An arginine, long and positively charged, sits on a helix at the binding site of the target, the methylated-DNA--protein-cysteine methyltransferase of Flavobacteriales. The site also includes a loop rich in serine and glycine. All structures here are computed, as is every judgment that a replacement strengthens, weakens or preserves binding.

Target sequence: MSTIYFETVETPIGSMHLAITSKGIAMFEYPIEERLQTHRKMLLDKHQETDICPEKEVEEVKKQVDNYFNGTRKHFDLPLDLYGTSFQCEVWRSLQKIPFGKTMSYLELATSMNQPKSVRAVAQANGQNHIAIIVPCHRIVGSSGKLTGYSGELWRKEKLLSLERGQEMLPF

Starting 73-residue minibinder: SMKYTVEEYREYSKEKLIEDLLEGQLNFGLPGKNEEEIRKKIDNSSDDEFFDLIEIYGDEESLEFMLEYKENQ

Here is the predicted structure of the unmutated complex.
Amino acid sequence: MSTIYFETVETPIGSMHLAITSKGIAMFEYPIEERLQTHRKMLLDKHQETDICPEKEVEEVKKQVDNYFNGTRKHFDLPLDLYGTSFQCEVWRSLQKIPFGKTMSYLELATSMNQPKSVRAVAQANGQNHIAIIVPCHRIVGSSGKLTGYSGELWRKEKLLSLERGQEMLPF
Amino acid sequence: SMKYTVEEYREYSKEKLIEDLLEGQLNFGLPGKNEEEIRKKIDNSSDDEFFDLIEIYGDEESLEFMLEYKENQ
Repeated sequence: MSTIYFETVETPIGSMHLAITSKGIAMFEYPIEERLQTHRKMLLDKHQETDICPEKEVEEVKKQVDNYFNGTRKHFDLPLDLYGTSFQCEVWRSLQKIPFGKTMSYLELATSMNQPKSVRAVAQANGQNHIAIIVPCHRIVGSSGKLTGYSGELWRKEKLLSLERGQEMLPF
Repeated sequence: SMKYTVEEYREYSKEKLIEDLLEGQLNFGLPGKNEEEIRKKIDNSSDDEFFDLIEIYGDEESLEFMLEYKENQ
């Protein structure tokens, strides 16, 4: 029986809920109750919860996340345990290719996957990302360049994009 | 040539786009906006903002309109 370990990881944009299996990070979610309950239920249907902390793996996640927020890390090197359809996983892997400080539109991402007619499905998969920040769904914006939709609320998306561009936010 | 102007397409597509936005909010995990709030968002949007909504939430017909419009620009 595979096991899963849960812990809260503090970040400048909130308390993130981490889940780790033997394959890697299975969840890194914002503290939004409905999403957390849904995701926890899905994972606990497939894994036995353990209170035994995989200390080295958790320390590495915390280290890389801290270094991302303090500006010394631009790329994550962490194993992921992605749960989704083949199409969803293809979207999430494609998100990981968007460089730090860069953005793409939903149409551009779908086109890069050679599926320009699947823009709505790509957007849906982007919104279903359960490993925030590390799988950079915040780097997808509307074709106008405006921020549209984000599972962690738009203010967090704004903070992440501002951090990545090294710019102070313009007056709100 | 295009079947619709952008203005005509916005009116033609509005009710379906509202339904699509109501459904799509669940995929982003946002607190659901009601139909009235979504209608105001669509009504008050610029053409660029409208196309952003189509890109994210629109059905295949709406995406085809957007792509055809951009191709003819």

Initially, binder D20 and E23 form salt bridges with that arginine, R120, while binder D52 and E55 hydrogen-bond to the loop around target S143. Each mutant is made from, and compared with, the best design so far, called the incumbent. All replacements are in the binder.

G24E with P31Y is computed to improve binding and becomes the incumbent. Neither original residue has a steady contact. E24, on helix 1, gains a salt bridge to target R120 and a hydrogen bond to Q124, while Y31, in a loop, makes no lasting contact. The acid plausibly suits these polar partners, but the pose also shifts, and neither replacement is tested alone.

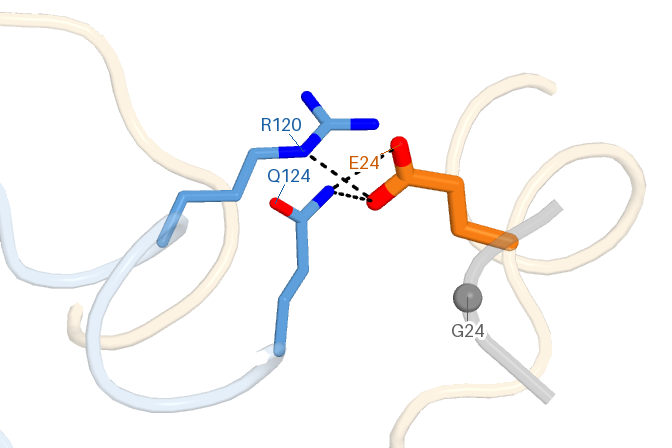
G24E is shown with target R120 and Q124, the old residue in gray, the new in orange and the target's in blue. Only one of the repeated predictions is pictured each time, with dashes for its possible hydrogen bonds; the discussion ignores those that don't recur across predictions.

L67M is predicted to bind more loosely than the incumbent and is dropped. On helix 4, leucine rests against target L107, whereas methionine finds no steady partner. The branched side chain probably fits this hydrophobic spot better than a flexible one.

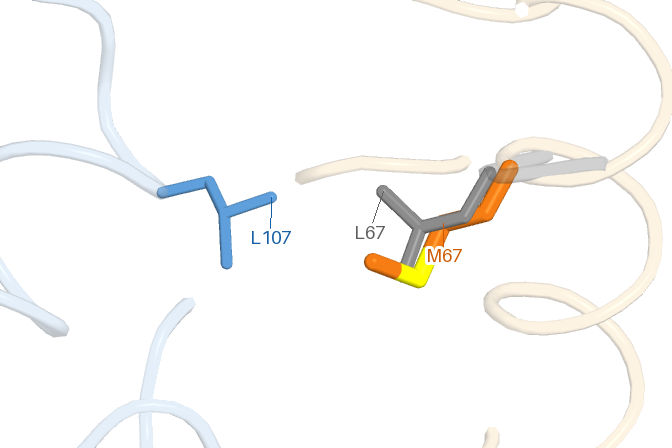
L67M is shown with target L107.

For D20F, E60Q and K70L together, the model suggests higher affinity, and all are carried forward. F20 gives up the aspartate's salt bridge but still lies against target R120, where a ring could favorably meet the flat guanidinium group. On helix 4, Q60 loses a salt bridge to target K117, and L70 loses the lysine's faint contact with S143 and S144. The pose shifts again, and binder E24 loses its bridge to R120. Salt bridges thus seem expendable here, although the gain cannot be assigned to one replacement.

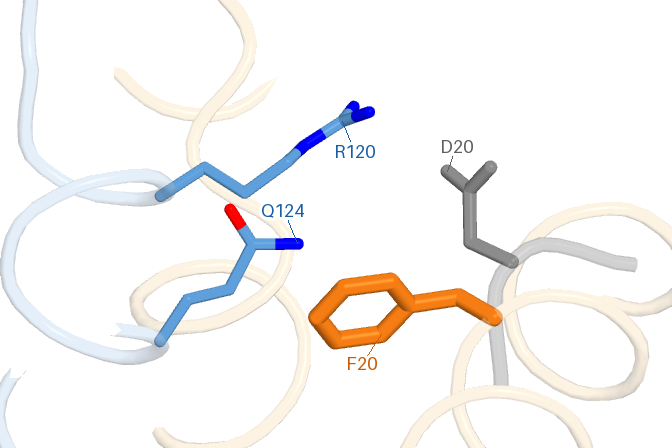
D20F is shown with target R120 and Q124.

The combination of L26E, F28R and E55L is computed to be strongly unfavorable and is rejected. No reliable pose emerges. In the incumbent, helix 1 places L26 against target E34 and F28 against A123 and G149, while E55 on helix 3 hydrogen-bonds to the backbone of target Y106, L107 and S143. Putting charges at the hydrophobic positions and removing the carboxylate could each do harm.

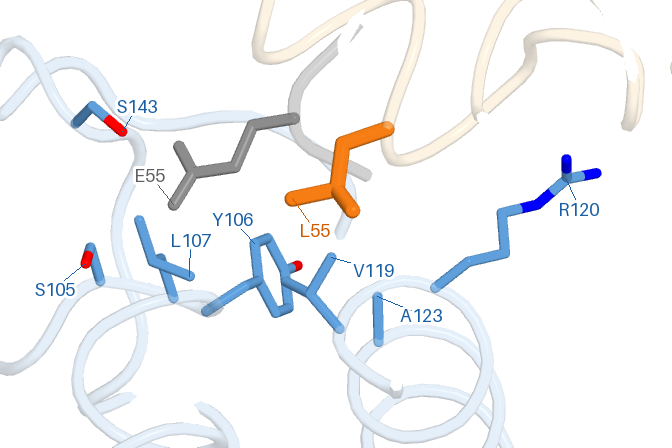
E55L is shown with target Y106, L107, S143 and nearby residues.

With L26T, E55D and L67D, predicted binding is far looser, and the incumbent stays. The placement is too uncertain to assign new contacts. Polar residues replace the leucines that meet target E34 and L107, and the shorter acid may not reach the backbone that E55 binds.

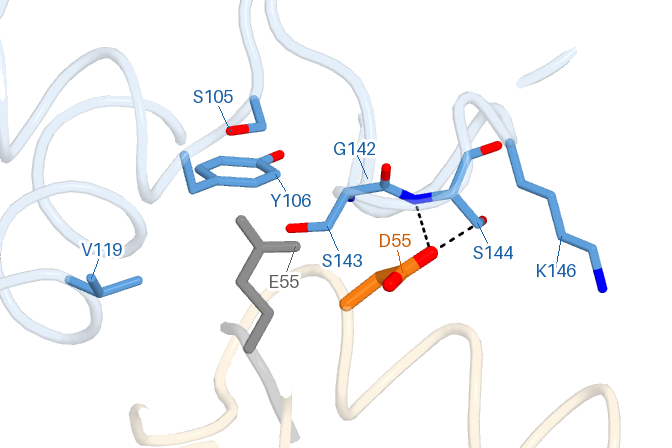
E55D is shown with target Y106, S143 and nearby residues.

The model suggests that L26T with L63T leaves affinity much lower, so neither is kept. Again the pose is unresolved. Threonine offers less hydrophobic surface than the leucines lying against target E34 and V119, a possible cost at either position.

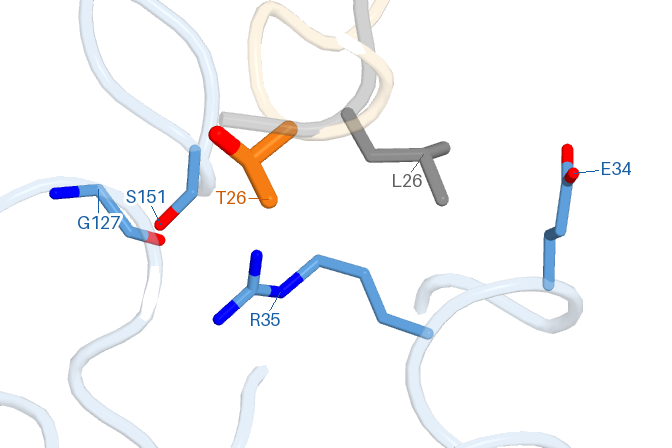
L26T, laid onto the earlier design's pose, is shown with target E34, R35, G127 and S151.

E24K, E49M and D59T together are computed to be very detrimental and are discarded. The mutant has no dependable pose. Binder E49 and D59 only graze target K146 and R120, whereas E24 hydrogen-bonds to Q124. All three replacements remove negative charge facing basic parts of the target, which may explain the result.

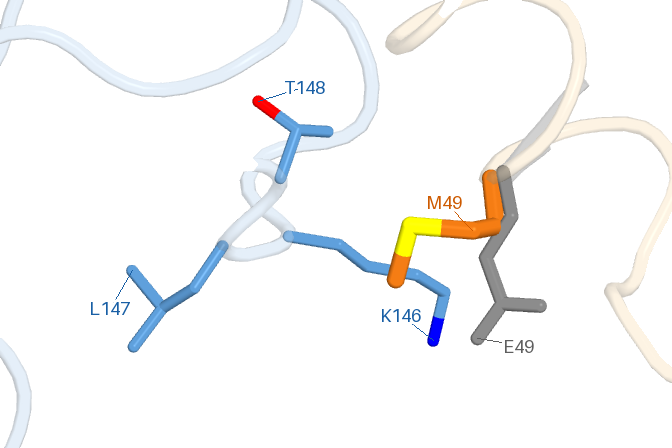
E49M is shown with target K146, L147 and T148.

The E24F and L53K mutant is expected to bind far more loosely and is set aside. It too cannot be placed reliably. Phenylalanine cannot keep the hydrogen bond to target Q124, and lysine adds charge at a helix 3 position that only brushes target T148. Their effects cannot be separated.

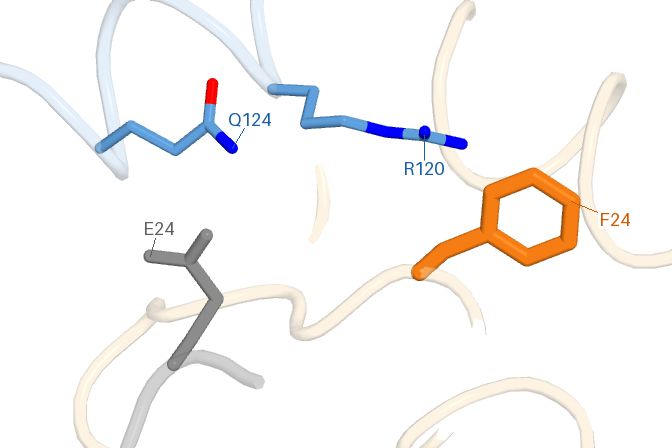
E24F, laid onto the earlier design's pose, is shown with target R120 and Q124.

For F20L alone, the model suggests much lower affinity, and phenylalanine stays. Leucine scarcely reaches target R120, and binder F28 and Y31 lose contact with target A123 and S151, respectively. Hydrophobicity alone appears insufficient here, and the broad aromatic face probably matters.

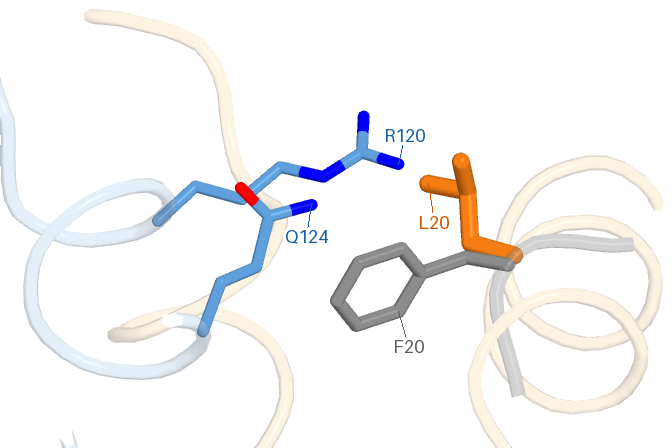
F20L is shown with target R120 and Q124.

Q25R is computed to favor binding and gives the new incumbent. On helix 1, glutamine has no steady contact, while arginine lightly touches target E34. Binder D52 gains a hydrogen bond to the backbone of target K146, although binder N27 and I56 lose interactions with target S151 and T148. Charge attraction to E34 may help, but so faint a contact does not fully explain the gain.

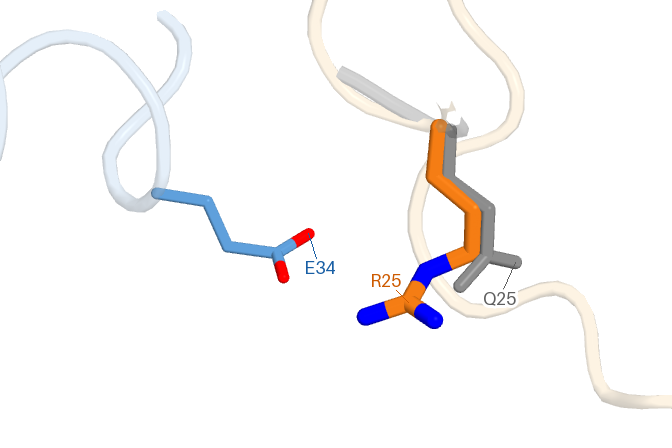
Q25R is shown with target E34.

F20Y with L63Y is predicted to bind far more loosely and is not retained. Y20 still lies against target R120, but Y63 leaves V119 for L107, P116 and K117. Hydrogen bonds from binder L26 to target R35 and from D52 to K146 disappear. The bulk at position 63 may unsettle the fit, although the added hydroxyl at position 20 could contribute.

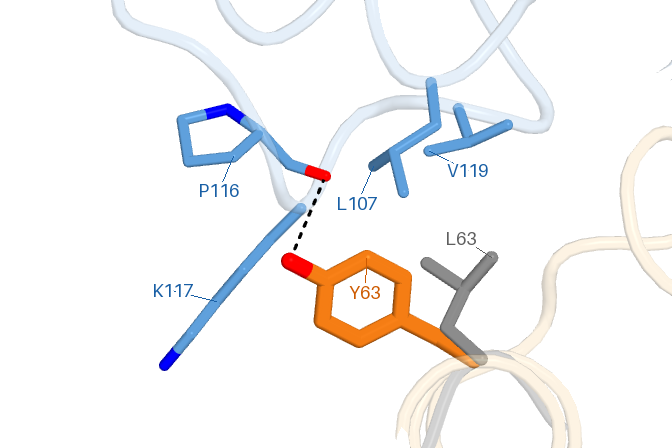
L63Y is shown with target L107, P116, K117 and V119.

Taking E49A, D52E and E55P together, the model suggests a steep fall in affinity, and the incumbent stands. No trustworthy pose is found. Binder E49 is marginal, but D52 hydrogen-bonds to the backbone of target S143, S144 and K146. A longer acid may overshoot that loop, while proline removes the E55 carboxylate and may distort helix 3.

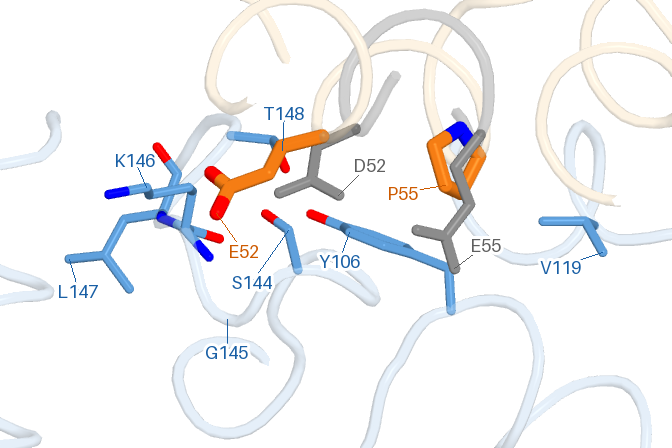
D52E and E55P, laid onto the earlier design's pose, are shown with target Y106, S144, K146 and nearby residues.

E55R alone is computed to be strongly unfavorable and is rejected. Arginine loses the glutamate's hydrogen bonds to target Y106, L107 and S143 and merely grazes V119. This pocket probably presents backbone NH groups, which suit an acceptor such as a carboxylate rather than a bulky, positive donor.

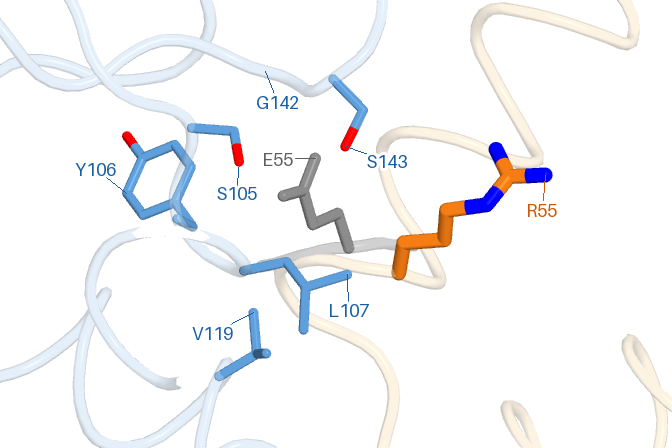
E55R is shown with target Y106, L107, V119, S143 and nearby residues.

The E55D and L70F mutant is expected to bind much more loosely and is dropped. Aspartate keeps contact with target Y106 and a hydrogen bond to S143 but loses the backbone bonds. F70 newly meets target S143 and S144, where leucine has no steady contact. Reach as well as charge seems to matter at position 55, although F70 may share responsibility.

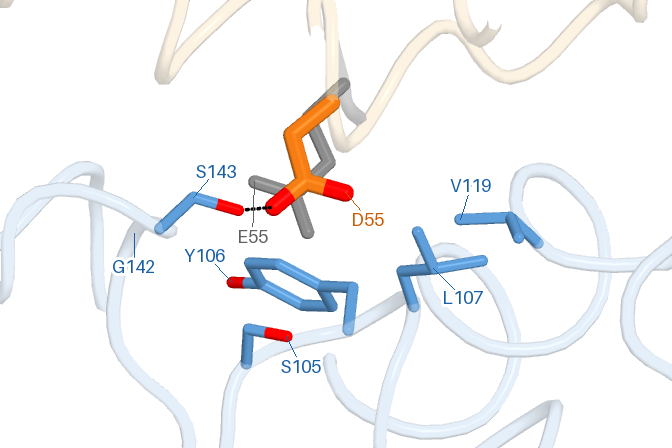
E55D is shown with target Y106, L107, S143 and nearby residues.

For N27Q with Y31S, the model suggests lower affinity, and the incumbent is unchanged. Q27 keeps the contact with target G127 and adds Q128. In the incumbent, Y31 lies against target I32, S151 and E153 and hydrogen-bonds to the S151 backbone; serine trades all this for a hydrogen bond to E34. Losing the ring is a plausible cause, though it is not isolated.

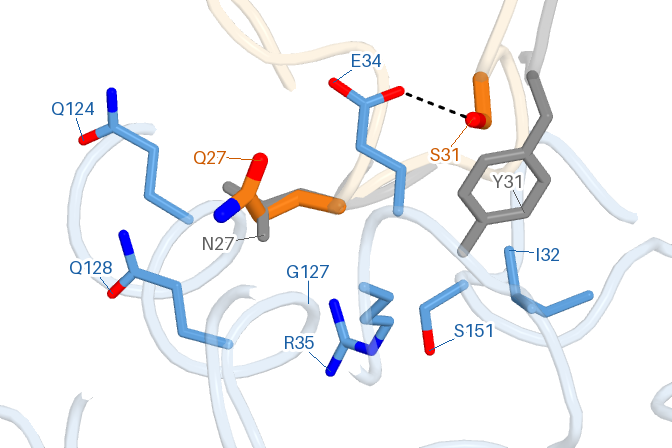
N27Q and Y31S are shown with target I32, E34, G127, Q128, S151 and nearby residues.

The best design overall carries G24E, P31Y, D20F, E60Q, K70L and Q25R. It has a confidently modelled interface and is predicted to bind far better than the start.

Final sequence: SMKYTVEEYREYSKEKLIEFLLEERLNFGLYGKNEEEIRKKIDNSSDDEFFDLIEIYGDQESLEFMLEYLENQ

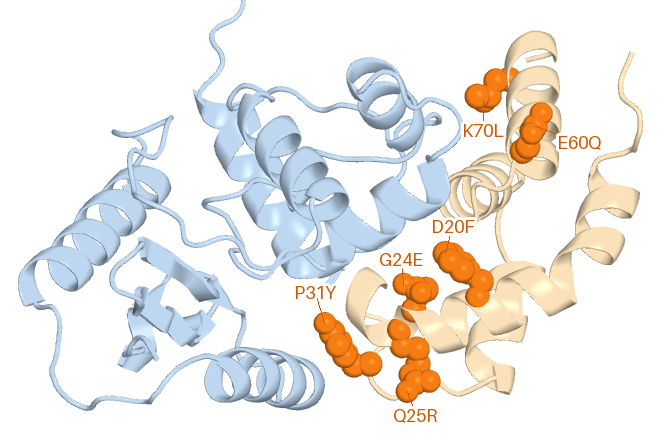
The final complex is shown with the target in pale blue, the binder in pale orange and side chains that differ from the start as orange spheres.

The predictions favor a binder that lays an aromatic ring at position 20 against target R120 and reaches the backbone of target Y106, L107 and S143 with a glutamate at 55. Single replacements also support leucine at 67 and arginine at 25, near target E34. Less directly, combined replacements point to aspartate at 52 for the serine-rich loop, glutamate at 24 for target Q124, leucines at 26 and 63, and aromatic residues at 28 and 31 along the target loop from G149 to E153. The predictions argue against losing the ring at 20, shortening or removing the acid at 55, and making the contacting leucines polar.